# A nanobody interface on an alphaproteobacterial aryl-sulfate sulfotransferase

## The starting design and its footprint

The starting design is a nanobody that rests its CDR2 and CDR3 loops on a mostly helical surface of the target, an aryl-sulfate sulfotransferase from Alphaproteobacteria (possibly one domain of it).

Target sequence: MIRKHSASLHGHRTSFSLEDEFWAELKAIATARAVPLAALISEIDDNRAPESNLSSALRIHVLSWLKNRS

Starting nanobody: EVQLVESGGGVVQPGGSLRLSCAASGFTVSEYNMYWYRQAAGIERELIASIGYLGGTKYVKSVKGRFTISRDNSENTMYLQMNSLRAEDTGLYYCAKSKTLPSLNFFKPRKKDLYWGQGTLVTVSS

The predicted pose of the binder on its target:
């Protein structure tokens, strides 16, 4: 199920949509790295290409994290 | 084996341009965070430009608007286009690659967490 989320990034409200499975993995990554979820989302937003949207960047981060696990 | 080979350095007049290349082997450039550092005489290496595995770019104030970091996946090469060069841009330029993915410390990597190239010299003088 896809759900809409909001975050405040550098004083700017940003919304994005993620499937429950991707949202769960994103929270697990934040926990595994001992960082706040908002900080993780902010860094991903800062690292994405201008033409990509935040939802896409978040999914790609989850994919990259899972591919780089042994 | 990870290897990074810089090229394109040289002598140029103020206001001139140079394009640095960082040819990579042993990994795919688009999958890692990659960086350009420079080292002026008597100064520690300083981070000047970054390109992340998600495609975002960042620059320090002194080069923003003048320098452009990019990569070409078909050539497995990172570039630094340097325009409007100034005397203070003189130094040894290094490319660097993060050792691991994913990384949250995109803008402040620890130097020990990077693989390094050999450097290419840029001299800006009249």
């Amino acid at each position: 199920m896809i759900r809409k989320h909001s975050a405040s990034l550098h004083g700017h409200r940003t919304s994005f949509s993620l499937e429950d499975e991707f949202w769960a993995e994103l929270k697990a990554i934040a926990t595994a790295r001992a960082v706040p979820l908002a900080a993780l989302i902010s860094e991903i937003d800062d690292n994405r290409a201008p033409e990509s949207n935040l939802s896409s960047a978040l999914r790609i981060h989850v994919l990259s994290w899972l591919k780089n696990r042994s | 084996e990870v290897q990074l080979v810089e090229s394109g350095g040289g002598v140029v007049q103020p206001g001139g341009s140079l394009r640095l290349s960082c040819a990579a082997s042993g990994f795919t450039v688009s999958e890692y965070n990659m960086y350009w550092y420079r080292q002026a005489a008597g100064i520690e290496r300083e981070l000047i430009a970054s390109i992340g595995y998600l495609g975002g770019t960042k620059y320090v104030k002194s080069v923003k608007g003048r320098f452009t970091i990019s990569r070409d996946n078909s050539e497995n090469t990172m570039y630094l286009q340097m325009n409007s060069l100034r005397a203070e841009d003189t130094g040894l330029y290094y490319c660097a690659k993060s050792k691991t993915l994913p990384s949250l410390n995109f803008f402040k990597p620890r130097k020990k967490d990077l693989y390094w190239g050999q450097g290419t010299l840029v001299t800006v003088s009249s």

All structures and outcomes here are computed, with no measured affinities behind them. Numbering runs sequentially along each chain and follows no antibody scheme.

In CDR2, Tyr53 hydrogen-bonds to target His61, and Leu54 nestles among target Ile44, Asn47, Arg48 and Ile60. The binder backbone at Leu54 and Gly56 pairs with the target backbone at Ala49 and Asn47, respectively. In CDR3, Leu101 meets target Asn68, Leu104 lies against target Val35 and Glu43, and Phe106 and Phe107 rest on target Asn47 and Asp46. Each mutant is built from and compared with the parent sequence, meaning the best design so far.

## CDR2 and the target segment around Asn47

The first mutant is L54T+G55E+F107N. Binder Leu54 sits by target Ile44 and Ile60, Gly55 grazes target Asn47 to Ala49, and Phe107 covers target Asp46. The calculation disfavors the combination and yields no reliable placement. Lost nonpolar contact may contribute, but the three effects cannot be separated.

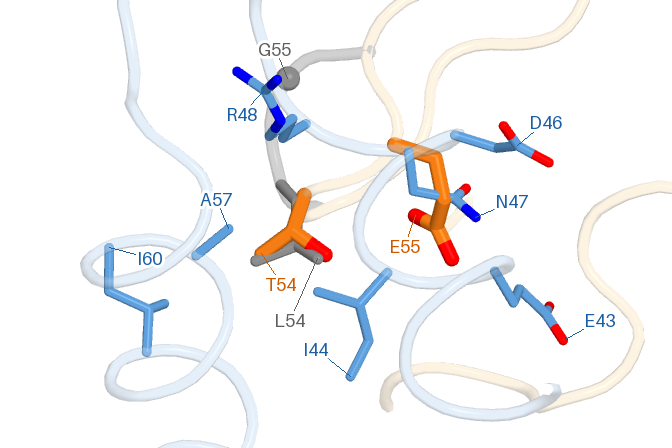
L54T+G55E is overlaid on the parent pose near target Ile44, Asn47 and Ile60, with old side chains gray, new ones orange and target residues blue. Each close-up shows one of several predicted models, with close polar atoms joined by dashes; a bond that most other predictions lack is treated as absent in the text.

L54F changes only the leucine that contacts target Ile44, Asn47, Arg48 and Ile60. This mutant is inferior by the score, and its pose is uncertain. Since phenylalanine is also hydrophobic, the site probably selects for shape, and a rigid ring may not fit where leucine does.

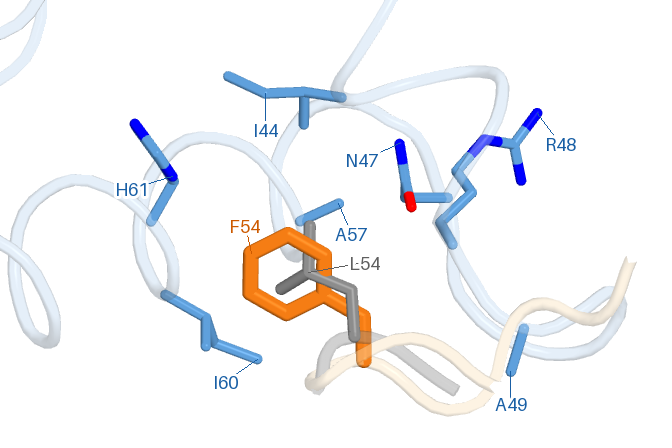
L54F is overlaid near target Ile44, Ala57 and Ile60.

G56H adds a side chain to the glycine whose backbone bonds to target Asn47. It is predicted to be harmful, with no dependable complex to inspect. The loop may need the close approach or unusual backbone angles that glycine permits.

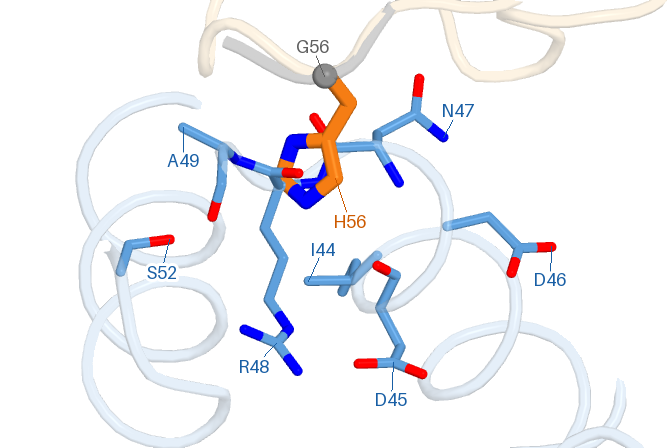
G56H is overlaid beside target Asp46, Asn47 and Arg48.

L54N+G56R+P102A replaces both CDR2 residues that pair with the target backbone, plus a CDR3 proline that skims target Arg33 and His61. The set is disfavored by the calculation, and its contacts are unresolved. A polar amide seems a poor partner for the target's isoleucines, though either other substitution could be responsible.

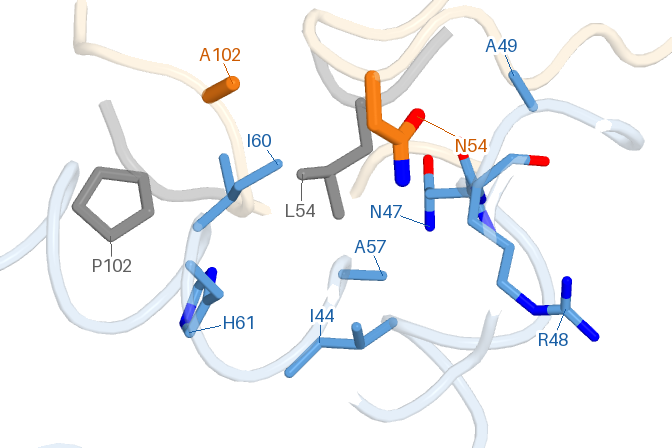
L54N+P102A is overlaid near target Ile44, Ile60 and His61.

In L54D+G55Y+S103R, the leucine by target Ile60 and the glycine by target Asn47 change along with Ser103, which lightly contacts target Arg33 and Glu43. By the score, the result is inferior. No clear pose emerges; the cost of putting a carboxylate against nonpolar side chains is one plausible cause.

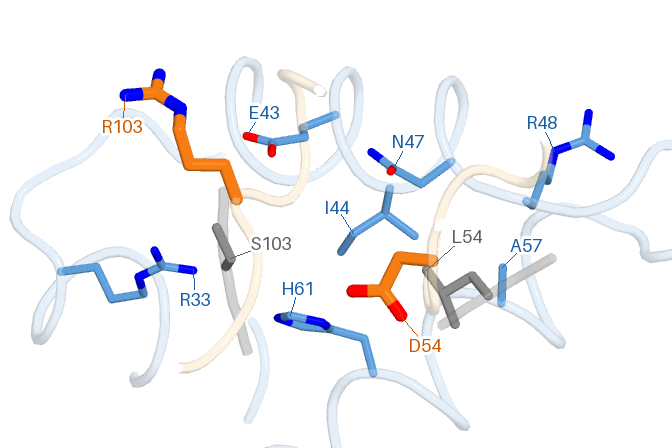
L54D+S103R is overlaid near target Arg33, Glu43 and Ile44.

G52L+G56I+L104D alters two glycines next to target Asn47 and the leucine lying on target Val35 and Glu43. Together they are predicted to be harmful, leaving the binder without a convincing position. Added bulk could crowd CDR2, while aspartate could be repelled by target Glu43.

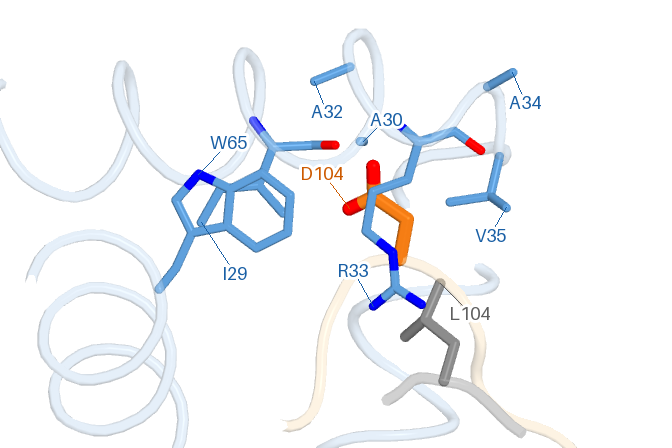
L104D is overlaid near target Arg33, Val35 and Trp65.

G55Y now appears alone, at the glycine that brushes target Asn47, Arg48 and Ala49. The calculation disfavors it. With no trustworthy pose, the reason is an inference: this glycine may matter more for the shape of the turn than for its own contacts.

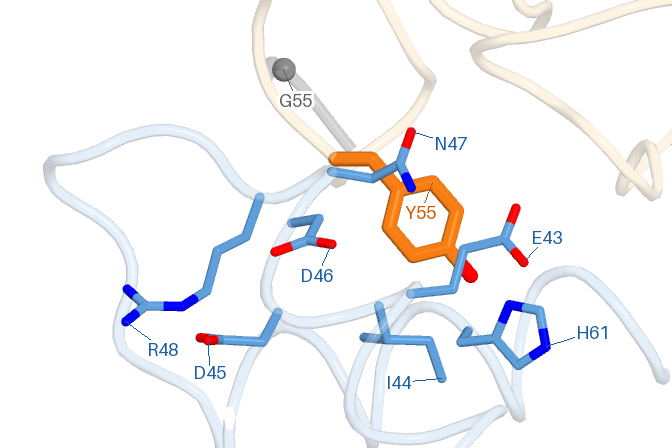
G55Y is overlaid near target Ile44, Asn47 and Arg48.

G56N puts a modest polar side chain on the residue paired with the backbone of target Asn47. The mutant is inferior by the score and cannot be placed with confidence. Asparagine often stands in for glycine in turns, so the result hints that space is limiting too.

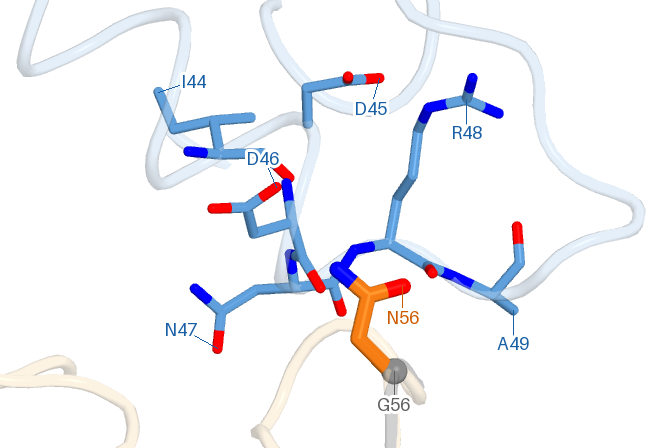
G56N is overlaid beside target Asp46, Asn47 and Ala49.

## The target helices and both binding loops

Y53K replaces the tyrosine that both leans on and hydrogen-bonds to target His61. The substitution is predicted to be harmful, and no contacts can be reliably assigned to the lysine. A flexible, charged chain probably cannot reproduce a flat ring with a fixed hydroxyl.

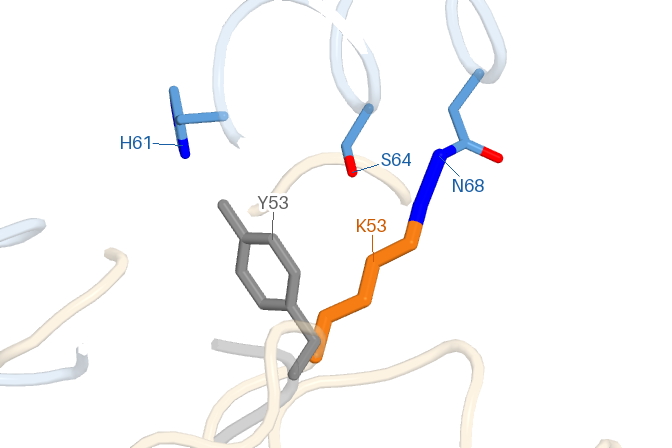
Y53K is shown with target His61, Ser64 and Asn68.

G56R+P102V+F106P changes the glycine and phenylalanine that engage target Asn47, and the proline near target Arg33 and His61. This combination is disfavored by the calculation, with no settled binding mode. Losing Gly56 may be enough, and proline at binder position 106 also removes an aromatic surface and restricts the backbone.

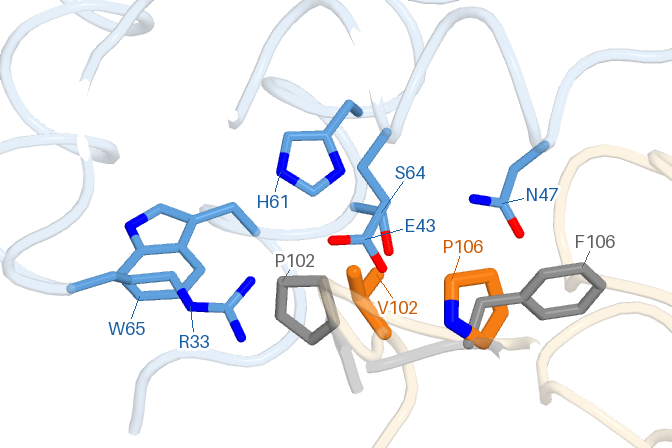
P102V+F106P is overlaid near target Arg33, Asn47 and His61.

G56M+L101Y+F106Q alters the same two partners of target Asn47, along with the leucine against target Asn68. The score marks it as inferior, and the complex is poorly defined. Because replacing Gly56 is unfavorable by itself in other mutants, this says little about either CDR3 substitution.

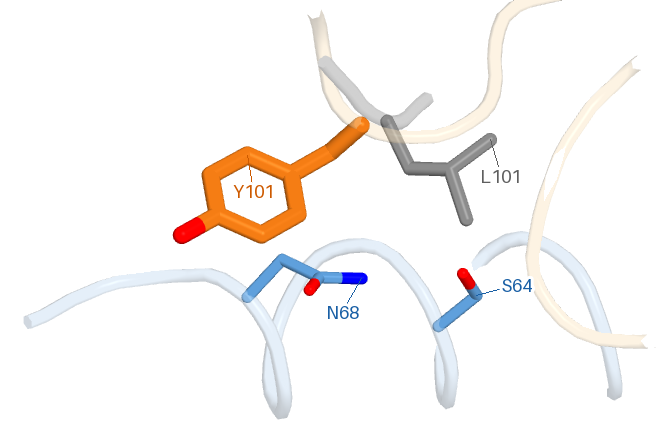
L101Y is overlaid beside target Ser64 and Asn68.

G55P+G56D+F107W replaces the adjacent glycines at target Asn47 and the ring on target Asp46. The calculation disfavors the mutant and offers no credible pose. Proline may distort the turn, and aspartate would bring negative charge near target Asp45 and Asp46. The parent sequence is still the starting design.

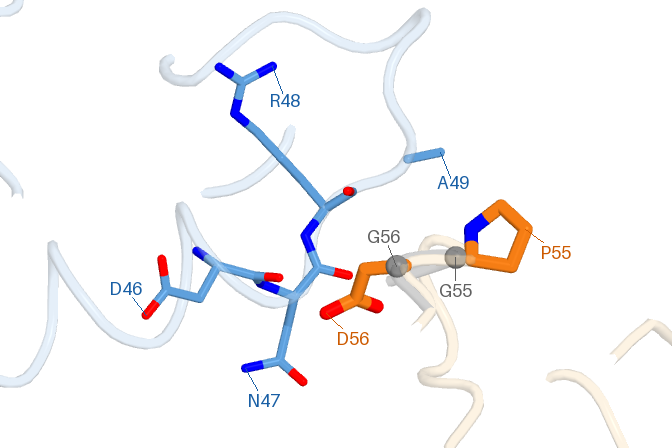
G55P+G56D is overlaid along target Asp46 to Ala49.

L101P+N105R+F107W changes the leucine on target Asn68, an asparagine just reaching target Glu43, and the phenylalanine on target Asp46. This mutant is favored by the calculation, and all three substitutions pass into the parent sequence.

Binder Pro101 keeps the contact with target Asn68, Arg105 only grazes target Glu43, and Trp107 has no consistent partner. Meanwhile, binder Tyr53, Leu54 and Gly55 gain backbone-mediated hydrogen bonds to target Asn47, although Leu54 loses its packing against target Ile44. A reshaped CDR3 may let CDR2 seat differently, but no single substitution can take the credit.

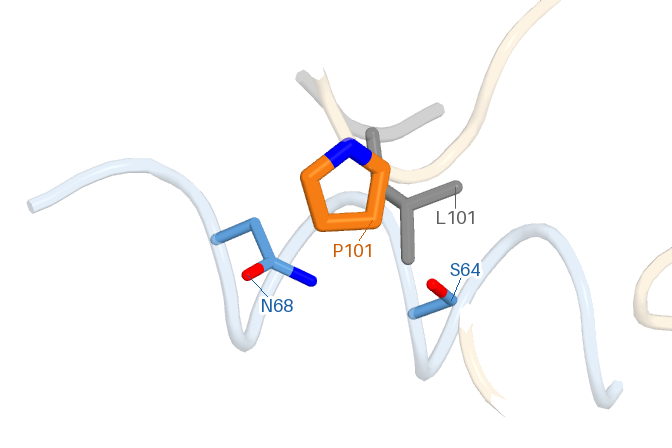
L101P is shown with target Ser64 and Asn68.

## The CDR2 turn and its flanks

L54F+G56A+R105H acts on the new parent, where Leu54 contacts target Asn47, Arg48, Ala57 and Ile60, Gly56 bonds to target Asn47, and Arg105 lies near target Glu43. It is far inferior by the score, and its placement is unreliable. The two CDR2 positions are the likelier cause, given their earlier sensitivity.

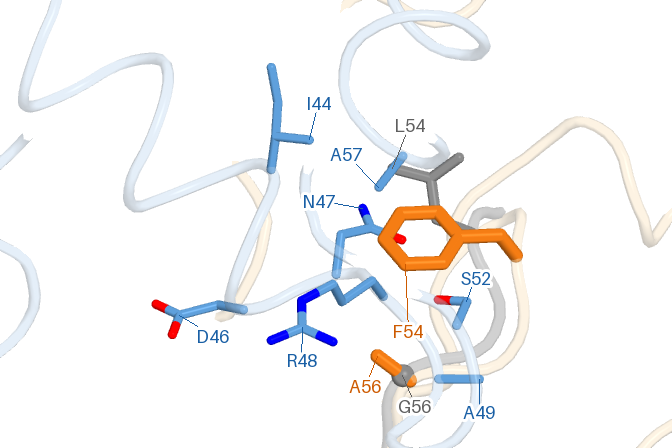
L54F+G56A is overlaid near target Asn47, Ala49 and Ala57.

G52L, taken alone, enlarges a residue in only marginal contact with target Asn47. It is predicted to be very harmful. No firm pose remains, and so slight a contact does not explain the loss; leucine may disturb the loop or take up room that target Asn47 needs.

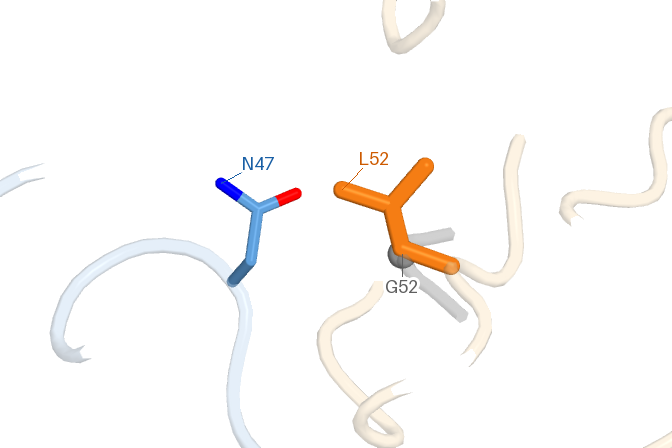
G52L is shown with target Asn47.

G56T introduces a branched side chain at the backbone link to target Asn47. The calculation strongly disfavors it and leaves the pose in doubt. As with histidine and asparagine, the simplest reading is that this turn has little tolerance for a side chain here.

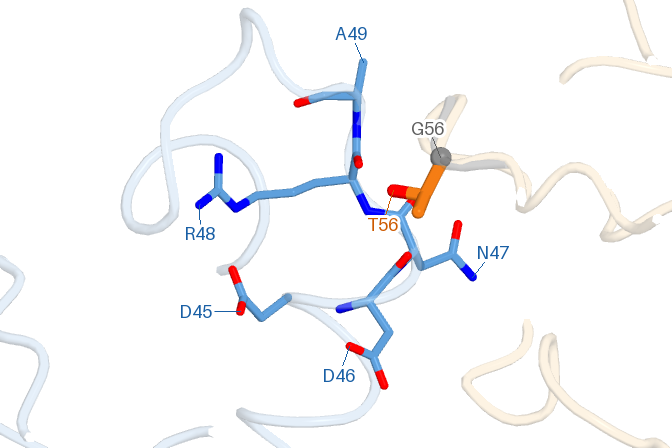
G56T is overlaid along target Asp45 to Ala49.

## Along CDR3

P102T replaces a proline that, in the current parent, lies against target His61, Ser64 and Trp65. The mutant is far superior by the score and becomes the parent sequence. Threonine retains the packing with target His61 and Ser64, gives up that with Trp65, and gains a backbone-mediated hydrogen bond to target Arg33. Relaxing the binder's rigid Pro101–Pro102 pair may let CDR3 settle into a better hydrogen-bonding geometry.

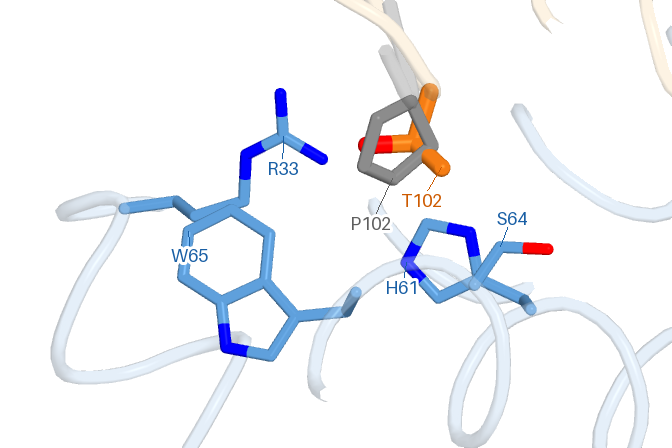
P102T is shown with target Arg33, His61, Ser64 and Trp65.

K108R exchanges a lysine that has no persistent contact with the target. It is predicted to be harmless, performing about the same as the parent, and is not carried forward. Arginine finds no regular partner either, which probably explains why this charge-preserving swap matters so little.

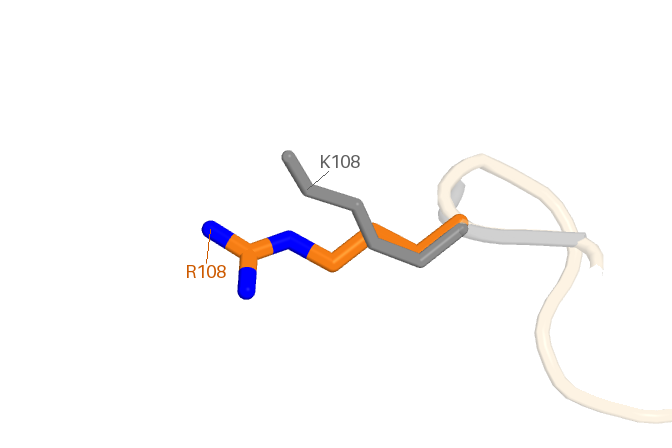
K108R is shown with no target residue close enough to draw.

## The whole interface

The best design is L101P+P102T+N105R+F107W, which the calculation strongly favors over the start.

Final nanobody: EVQLVESGGGVVQPGGSLRLSCAASGFTVSEYNMYWYRQAAGIERELIASIGYLGGTKYVKSVKGRFTISRDNSENTMYLQMNSLRAEDTGLYYCAKSKTPTSLRFWKPRKKDLYWGQGTLVTVSS

Its interface is predicted with moderate confidence. Target Asn47 is hydrogen-bonded by binder Tyr53 through Gly56 and by Asn33 of CDR1, and binder Leu54 again contacts target Ile44. In CDR3, Leu104 extends its packing to target Arg33, while Arg105 and Phe106 form backbone-mediated hydrogen bonds with target Glu43.

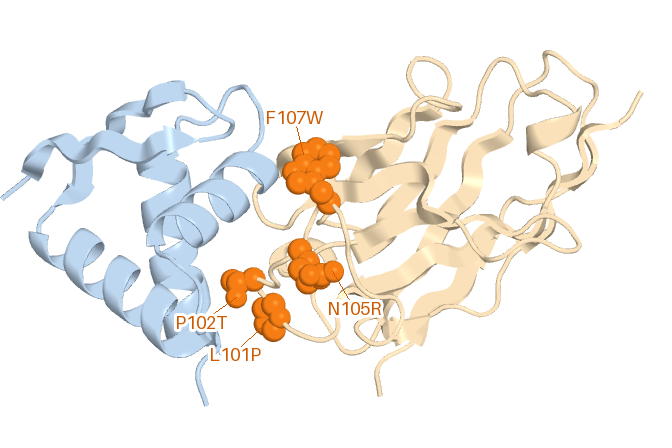
The final complex is shown with the target pale blue, the binder pale orange and the side chains that differ from the start as orange spheres.

## What the target asks of a binder

The predictions favor a compact CDR2 that wraps target Asn47 in backbone hydrogen bonds. That means glycine at binder positions 52, 55 and 56, tyrosine at 53 for target His61, and leucine at 54 for the patch around target Ile44 and Ile60. Each of these five positions has a single substitution that is disfavored, and so is every combination that touches them. Avoid side chains on the glycines, lysine at 53 and phenylalanine at 54; polar residues at 54 also look unpromising, though they appear only in combinations.

In CDR3, the predictions favor threonine over proline at 102, at least beside Pro101, where it links target Arg33 with the helix bearing His61 and Ser64. Binder Pro101, Arg105 and Trp107 are supported only as a group. Nonpolar Leu104 and aromatic Phe106 are worth keeping for their modelled packing, although neither is tested alone, and position 108 accepts lysine or arginine about equally. Overall, the predictions favor keeping the CDR2 turn intact and adjusting how CDR3 lies against the neighboring target helices.